Engineer: This site on a DUF1311 domain-containing protein from Alphaproteobacteria mixes exposed hydrophobic side chains with charged ones, mostly on helices. How does a nanobody cover the first kind while accommodating the second?

The target: MLLPRVLAAGAPVWNCADPQVQQEIHRADKALNAQWKLASEEMKRRDERDGKPMDGRSGHMATPLAAQRAWLKLRDAHCQLDGYLFRAGSMEPLIVATCRTSLTEARTKQLQDLIEQQ

The starting nanobody: QVQLVESGGGLVQAGGSLRLSCAASERTDSISVMGWFRQAPGKEREFVAAILIKYGKIDYADSVKGRFTISRDNNKNTISLQMNSLKPEDTAVYYCAARLTPGIPGLDFHLFHWGQGTQVTVSS

Folding the sequences together gives this model.
């Protein structure tokens, strides 16, 4: 089981029926999971290098994981809210899907910056 | 920050036509959705028409399909809404809206920006 997958179910939604949009969601999710793996491995290396924190905390790995889980929940909730504006037509699922793609791409960059700035 | 400016509202008889325009100050490569919403007194703001910029997808609310046409000027950050066969129930303030691509870092909760609105009144 991959930790933590951004692609919640990835349910095929007829309403976002555009193959290009679906493909871009999948690419964004894949890129995020790959970047999360790199970030996780780097945090493990820092824990091994630095040893246990003197204050008894779980080290470098615990905080980024909690943040990633919280971010995933926020992404999905925000994008549902974003799509709700469009409920009178057929575009709501496309709005949700493109919102998820955009936020996922932004998060991948944040994770990249997290490990590159040290 | 994007500014959205609507124009073209007014008073028209039922069965008539109006054309709304919306100009955006931001470059289109930072705007992912542009569209029109409307709000009648005492009602919720509702979707009318939108263009998903990157994909060229257009959609309309069921209540306006066949009567309204959204278009975009490729050389300008401008969208238009051609409104034909207008009915009294189309009376509302019409707002232009745009969704920006989220910024880095973090969650940009200001994904949709709104114009000030233009009044459309359809009399019987």
């Amino acid at each position: 089981m991959l930790l933590p997958r951004v692609l919640a179910a990835g349910a095929p939604v007829w309403n976002c029926a555009d193959p290009q949009v679906q493909q871009e969601i999948h690419r964004a999710d894949k890129a995020l999971n790959a970047q999360w793996k790199l970030a996780s491995e780097e945090m493990k290396r820092r824990d091994e290098r630095d040893g246990k924190p003197m204050d008894g905390r779980s080290g470098h790995m615990a905080t980024p994981l909690a943040a990633q889980r919280a971010w995933l929940k926020l992404r999905d909730a925000h994008c549902q809210l974003d799509g709700y504006l469009f409920r009178a037509g057929s575009m709501e699922p496309l709005i949700v899907a493109t919102c998820r793609t955009s936020l996922t791409e932004a998060r991948t960059k944040q994770l990249q910056d997290l490990i590159e700035q040290q | 920050q994007v500014q959205l400016v609507e124009s073209g509202g007014g008073l028209v008889q039922a069965g008539g036509s109006l054309r709304l325009s919306c100009a955006a100050s931001e470059r289109t490569d930072s705007i992912s959705v542009m569209g029109w919403f409307r709000q009648a007194p005492g009602k919720e703001r509702e979707f009318v028409a939108a263009i998903l910029i990157k994909y060229g997808k257009i959609d309309y609310a069921d209540s306006v399909k066949g009567r309204f046409t959204i278009s975009r000027d490729n050389n300008k950050n401008t969208i238009s809404l051609q409104m034909n066969s207008l009915k009294p129930e189309d009376t509302a303030v019409y707002y232009c809206a745009a969704r920006l691509t989220p910024g880095i870092p973090g969650l940009d909760f200001h994904l949709f920006h709104w114009g000030q609105g233009t009044q459309v009144t359809v009399s019987s």

Analyst: We can compare mutants, though every structure and outcome here is computed, with no experiment to confirm it. Numbering is sequential along each chain, without an antibody scheme.

Engineer: Start in the binder's CDR3: asparagine in place of Thr101, alanine in place of Pro102, glycine in place of Ile104 and arginine in place of Pro105.

Analyst: The modelled interface improves, making this the running best. The backbones of binder Ala102 and Gly106 gain hydrogen bonds to target Ser102 and Gln110, respectively. Removing prolines may let the loop settle, but no swap is isolated.

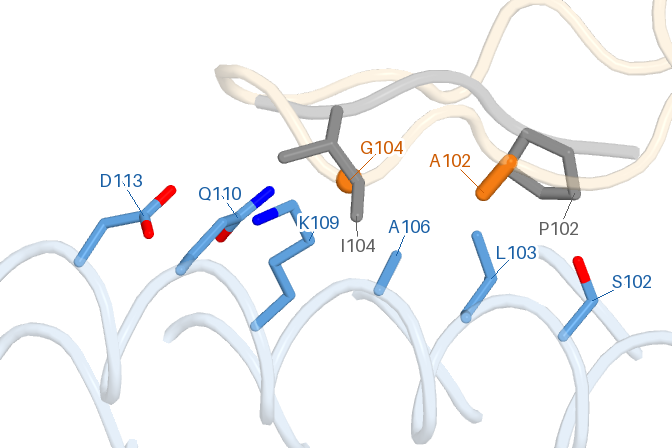
Alanine in place of Pro102 and glycine in place of Ile104, old side chains gray and new orange, near target Ser102 and Gln110 in blue. These views use one predicted model apiece and draw its polar contacts as dashes; only those that persist from model to model count as bonds in the text.

Engineer: Arginine in place of Tyr55, in CDR2, with leucine in place of Gly103?

Analyst: That is predicted to destabilize the complex. Arg55 forms a salt bridge with target Glu24 but loses tyrosine's packing against target Gln20 and Thr98. The new leucine reaches target Lys109, apparently without compensating.

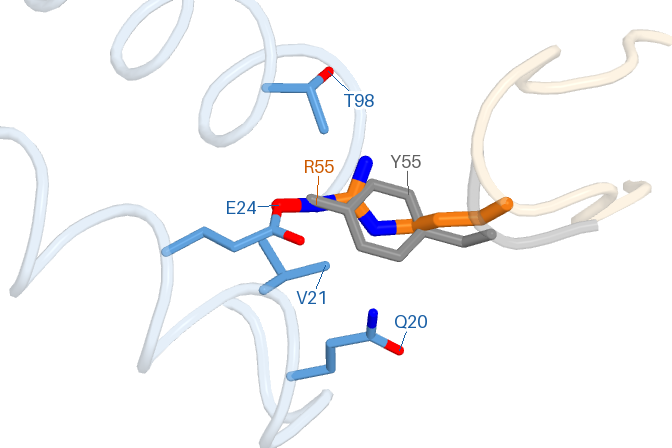
Arginine in place of Tyr55, near target Val21 and Glu24.

Engineer: Tyrosine in place of CDR1's Val33, tryptophan in place of Tyr55, leucine in place of Gly104 and glycine in place of Asp108?

Analyst: The modelled interface deteriorates sharply. The larger side chains all find contacts, but binder Arg99 loses its hydrogen bonds to target Ile95 and Thr98, perhaps through crowding.

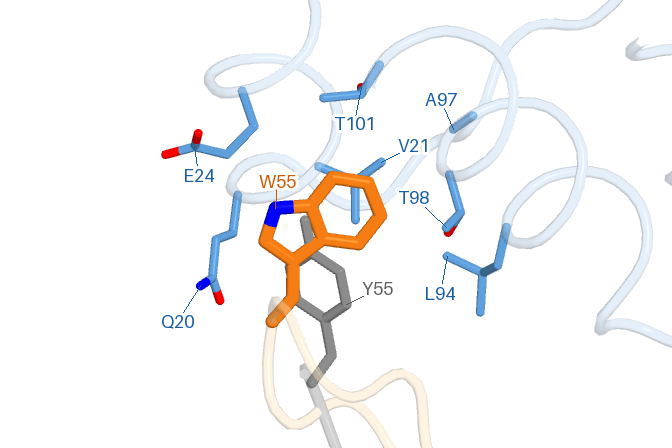
Tryptophan in place of Tyr55, near target Val21, Glu24 and Thr101.

Engineer: Leucine in place of Tyr55, arginine in place of Asn101, proline in place of Arg105 and alanine in place of Leu111?

Analyst: These are predicted to destabilize the complex. Leu55 keeps only target Gln20 and cannot hydrogen-bond to target Glu24. Binder Gly106 also loses its backbone bond.

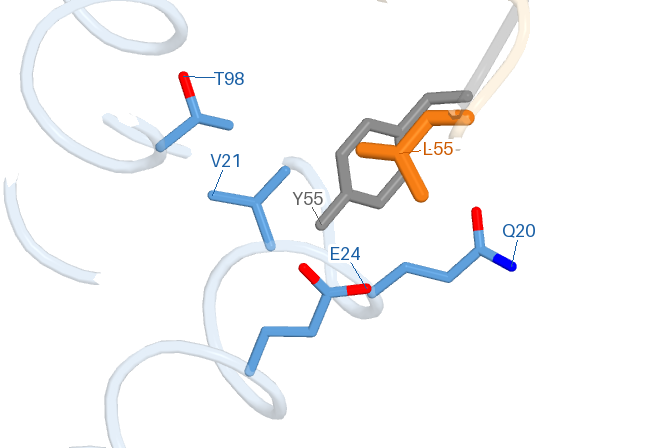
Leucine in place of Tyr55, near target Gln20 and Glu24.

Engineer: Glycine in place of Leu107, tyrosine in place of Phe109, isoleucine in place of Leu111 and leucine in place of Phe112?

Analyst: The modelled interface deteriorates. Phe112 covers target Asp82, Leu85 and Phe86, whereas leucine reaches only Leu85, suggesting that this patch needs a broad ring.

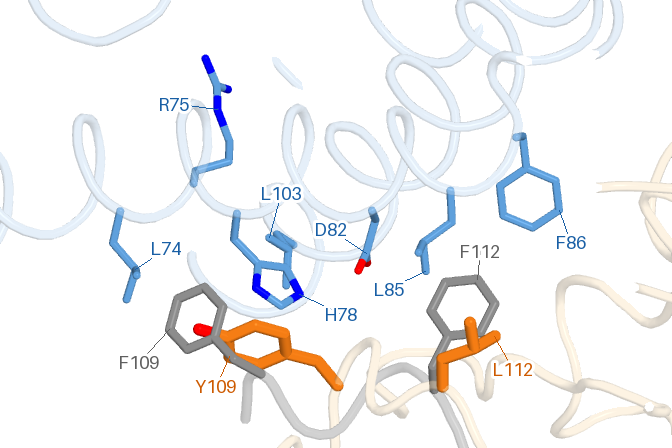
Tyrosine in place of Phe109 and leucine in place of Phe112, near target His78 and Leu85.

Engineer: Glutamine in place of Tyr55, tryptophan in place of Ala102, serine in place of Gly104 and histidine in place of Leu111?

Analyst: The set is predicted to destabilize the complex. Glutamine preserves the hydrogen bond to target Glu24 but loses packing against target Val21 and Thr98, so tyrosine probably offers more than its hydroxyl.

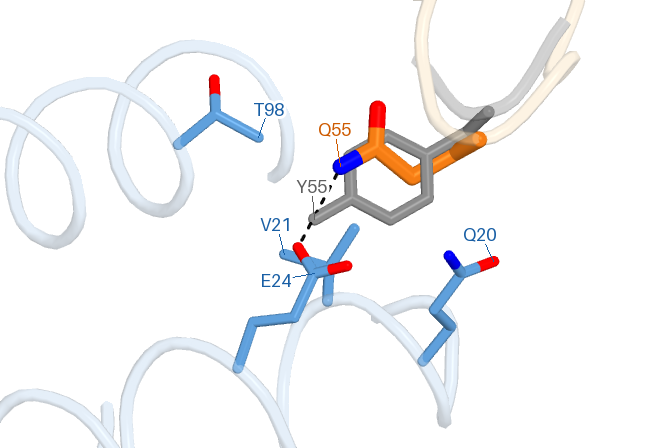
Glutamine in place of Tyr55, near target Gln20 and Glu24.

Engineer: Arginine in place of both Tyr55 and Lys57, leucine in place of Gly106 and methionine in place of Phe112?

Analyst: Again the modelled interface deteriorates. The arginines pair with target Glu24 and Asp18, but Met112 loses target Asp82 and Phe86, and Leu106 lacks glycine's backbone bond to target Gln110.

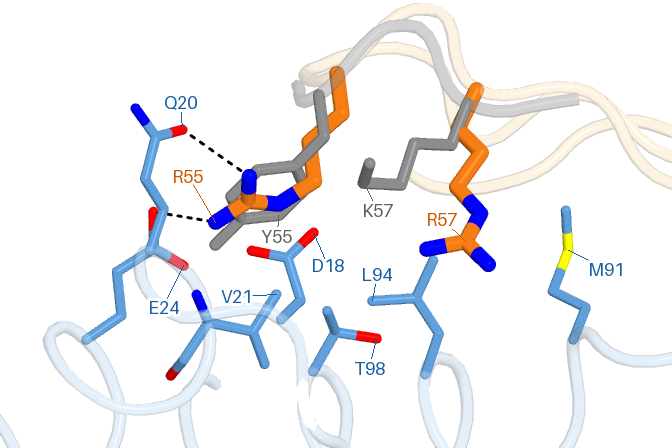
Arginine in place of Tyr55 and Lys57, near target Glu24 and Asp18.

Engineer: Aspartate in place of Ser32, methionine in place of Arg99, leucine in place of Gly103 and tyrosine in place of Phe109?

Analyst: Together they are predicted to stabilize the complex, giving a new running best. Asp32 and Met99 rest against target Thr98, while Tyr109 hydrogen-bonds to target Trp71 and, through its backbone, His78. Arg99's salt bridge to target Asp82 goes, so it seems dispensable here.

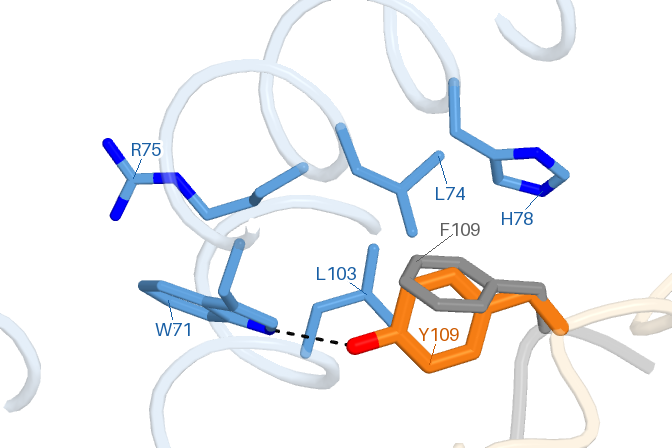
Tyrosine in place of Phe109, near target Trp71 and His78.

Engineer: Glycine in place of Leu107, with phenylalanine back in place of Tyr109?

Analyst: The modelled interface improves, and this becomes the running best. Without the hydroxyl, the ring loses a hydrogen bond but nestles among target Trp71, Leu74, Arg75, His78 and Leu103. Gly107 only grazes the target, though its flexibility may help.

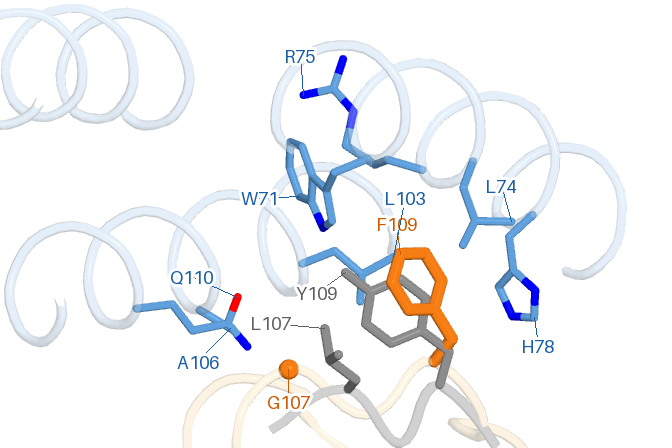
Phenylalanine in place of Tyr109 and glycine in place of Leu107, near target Trp71, Arg75 and Gln110.

Engineer: Histidine in place of Asp32, tyrosine in place of Asp59, serine in place of Asn101 and methionine in place of Asp108?

Analyst: This combination is predicted to destabilize the complex. Asp59, in CDR2, hydrogen-bonds to target Ser90 and the backbone of Met91. Tyrosine offers only packing, probably a poor exchange beside exposed backbone groups.

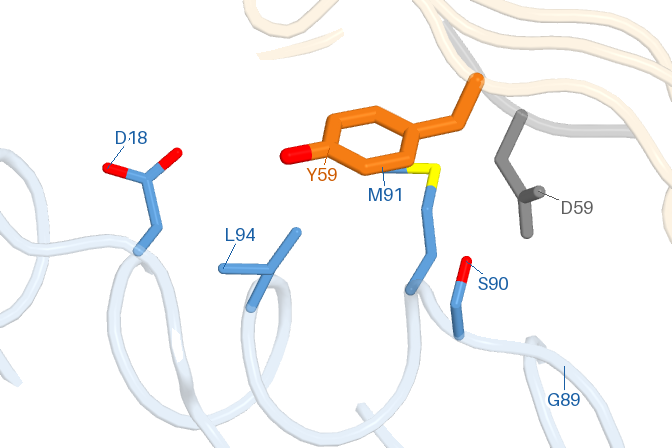
Tyrosine in place of Asp59, near target Ser90, Met91 and Leu94.

Engineer: Glutamate in place of Asp32, alanine in place of Met99 and tyrosine in place of both Val33 and Leu103?

Analyst: The modelled interface deteriorates badly. Despite new hydrogen bonds from the other swaps, alanine is too short to keep methionine's contacts with target Thr98 and Cys99, and binder Phe109 loses its backbone bond.

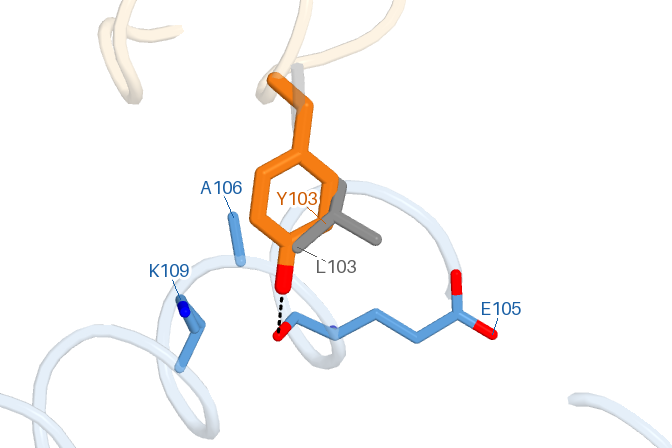
Tyrosine in place of binder Leu103, near target Glu105, Ala106 and Lys109.

Engineer: Proline in place of Ala102 and tyrosine in place of Phe109?

Analyst: The pair is predicted to destabilize the complex greatly. Proline, which has no amide hydrogen, loses the backbone bond to target Ser102, and Tyr109 retains only target His78. Tyrosine fits an earlier running best, so I suspect the proline or the combination.

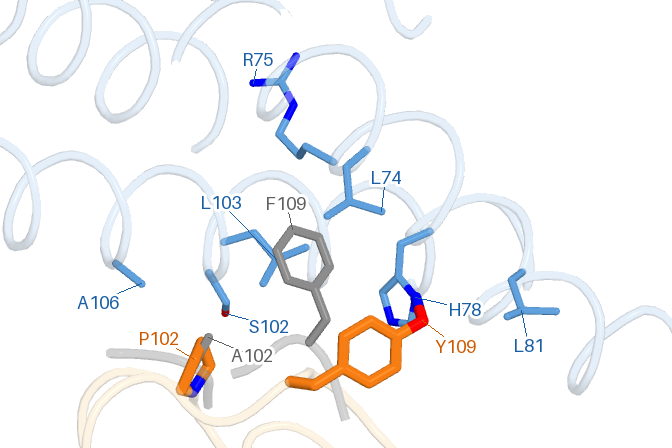
Tyrosine in place of Phe109 and proline in place of Ala102, near target His78 and Ser102.

Engineer: Arginine in place of Asp59, glutamate in place of Phe109, tyrosine in place of Leu111 and tryptophan in place of Phe112?

Analyst: The modelled interface deteriorates severely. No reliable binding arrangement emerges, so contacts cannot explain it. Reversing one charge and putting another into a largely hydrophobic pocket are plausible causes.

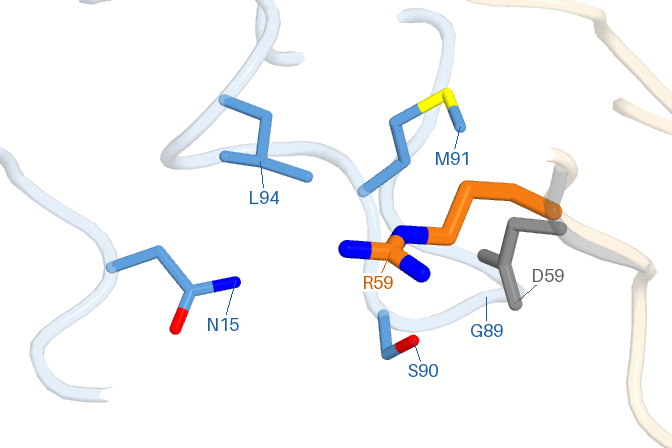
Arginine in place of Asp59, overlaid on the running best's pose near target Ser90 and Met91.

Engineer: Proline in place of Ala102 and leucine in place of Phe112?

Analyst: These are predicted to destabilize the complex strongly. The backbone bonds to target Ser102 and Gln110 disappear, and Leu112 merely brushes target Leu85.

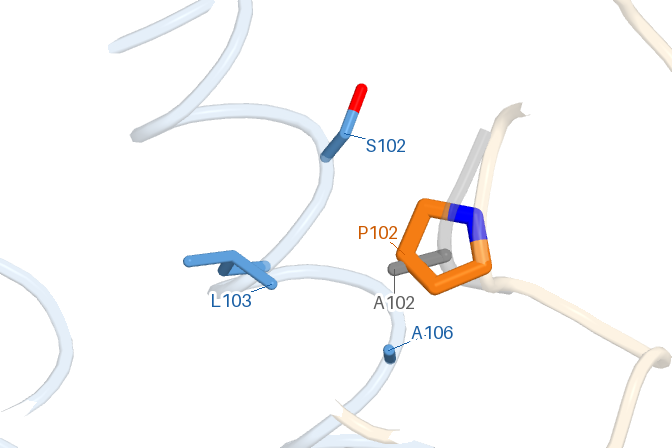
Proline in place of Ala102, near target Ser102, Leu103 and Ala106.

Engineer: Those same swaps, plus isoleucine in place of Lys57 and arginine in place of Met99?

Analyst: The modelled interface again falls far below the running best. Arg99 recovers its salt bridge to target Asp82, but both backbone bonds are still missing, and Ile57 cannot pair with the charge of target Asp18.

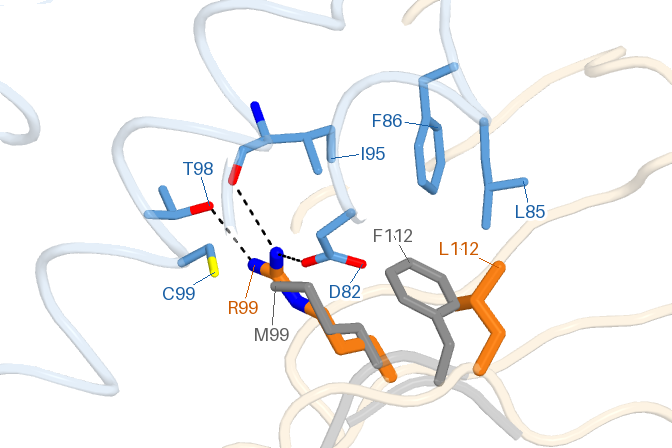
Arginine in place of Met99 and leucine in place of Phe112, near target Asp82, Leu85 and Phe86.

Engineer: Asparagine in place of both Tyr55 and Asp59, serine in place of Asn101 and leucine in place of Ala102?

Analyst: They are predicted to destabilize the complex severely. The binder's placement is too uncertain to read contacts or blame any one swap.

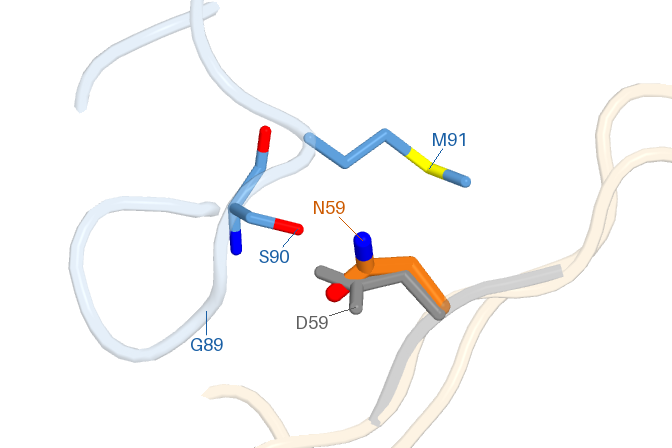
Asparagine in place of Asp59, overlaid on the running best's pose near target Gly89, Ser90 and Met91.

Engineer: Phenylalanine in place of the binder's Leu103 and glycine in place of Leu111?

Analyst: The modelled interface deteriorates. The first leucine lies against target Ala106 and Lys109, the second against target Cys99, and neither replacement holds a lasting contact.

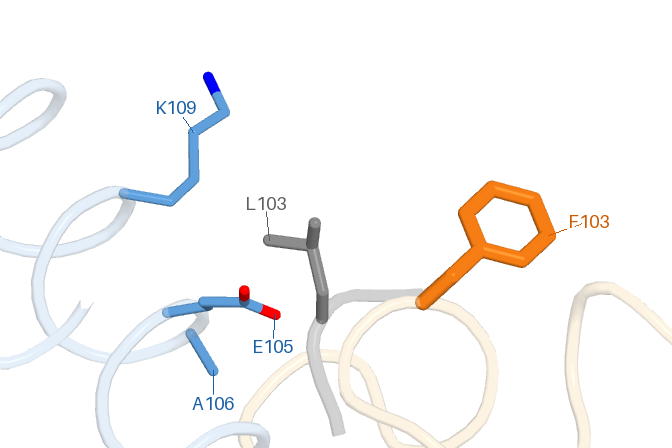
Phenylalanine in place of binder Leu103, near target Ala106 and Lys109.

Engineer: Valine in place of Lys54, methionine in place of Tyr55, isoleucine in place of Asn101 and serine in place of Gly107?

Analyst: This mutant is predicted to destabilize the complex greatly. Target Glu24 loses both lysine's salt bridge and tyrosine's packing, while binder Ala102 loses its backbone bond.

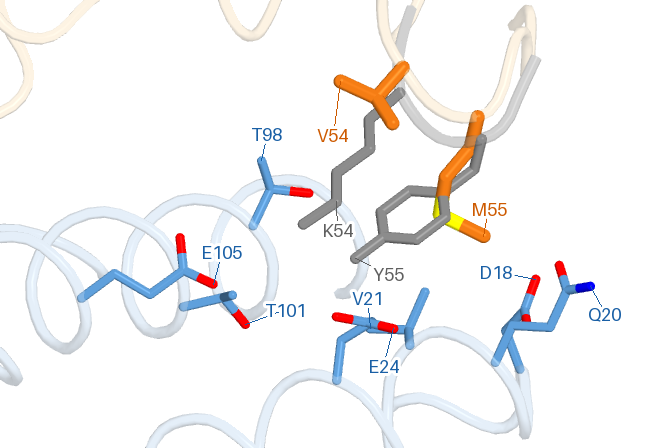
Methionine in place of Tyr55 and valine in place of Lys54, near target Val21 and Glu24.

Engineer: Which design comes out best overall?

Analyst: The one that gains Gly107 and restores Phe109, carrying forward Asp32, Met99, Asn101, Ala102, Leu103, Gly104 and Arg105. Its modelled interface is confident and far better than the starting one.

Its sequence: QVQLVESGGGLVQAGGSLRLSCAASERTDSIDVMGWFRQAPGKEREFVAAILIKYGKIDYADSVKGRFTISRDNNKNTISLQMNSLKPEDTAVYYCAAMLNALGRGGDFHLFHWGQGTQVTVSS

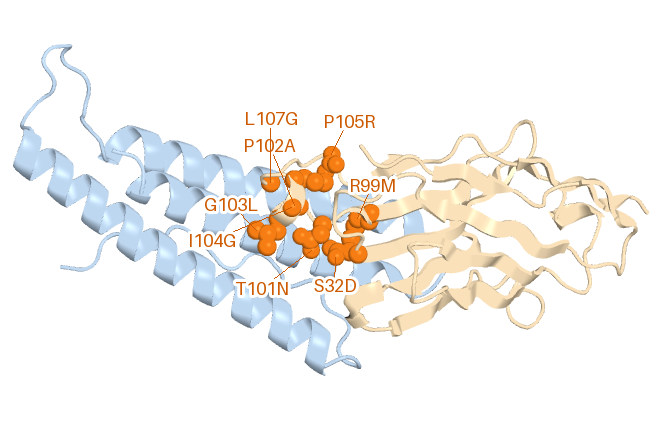
The final complex, with target pale blue, binder pale orange and side chains changed from the start as orange spheres.

Engineer: What does this target want from a binder?

Analyst: The predictions favor phenylalanine at binder position 109, beside target Trp71 and His78, and at 112, over target Leu85 and Phe86, a patch that framework Phe37 also covers. In CDR2 they favor Lys54 and Tyr55 at target Glu24, a positive residue 57 at target Asp18, and Asp59 at target Ser90. CDR3 does best with nonaromatic hydrophobic side chains at 99, 103 and 111, and small residues at 102 and 106 making backbone hydrogen bonds.

They disfavor replacing binder Tyr55, Asp59 or Phe112, putting tyrosine at 33, or returning proline to 102. Because the swaps come in groups, each preference remains an inference.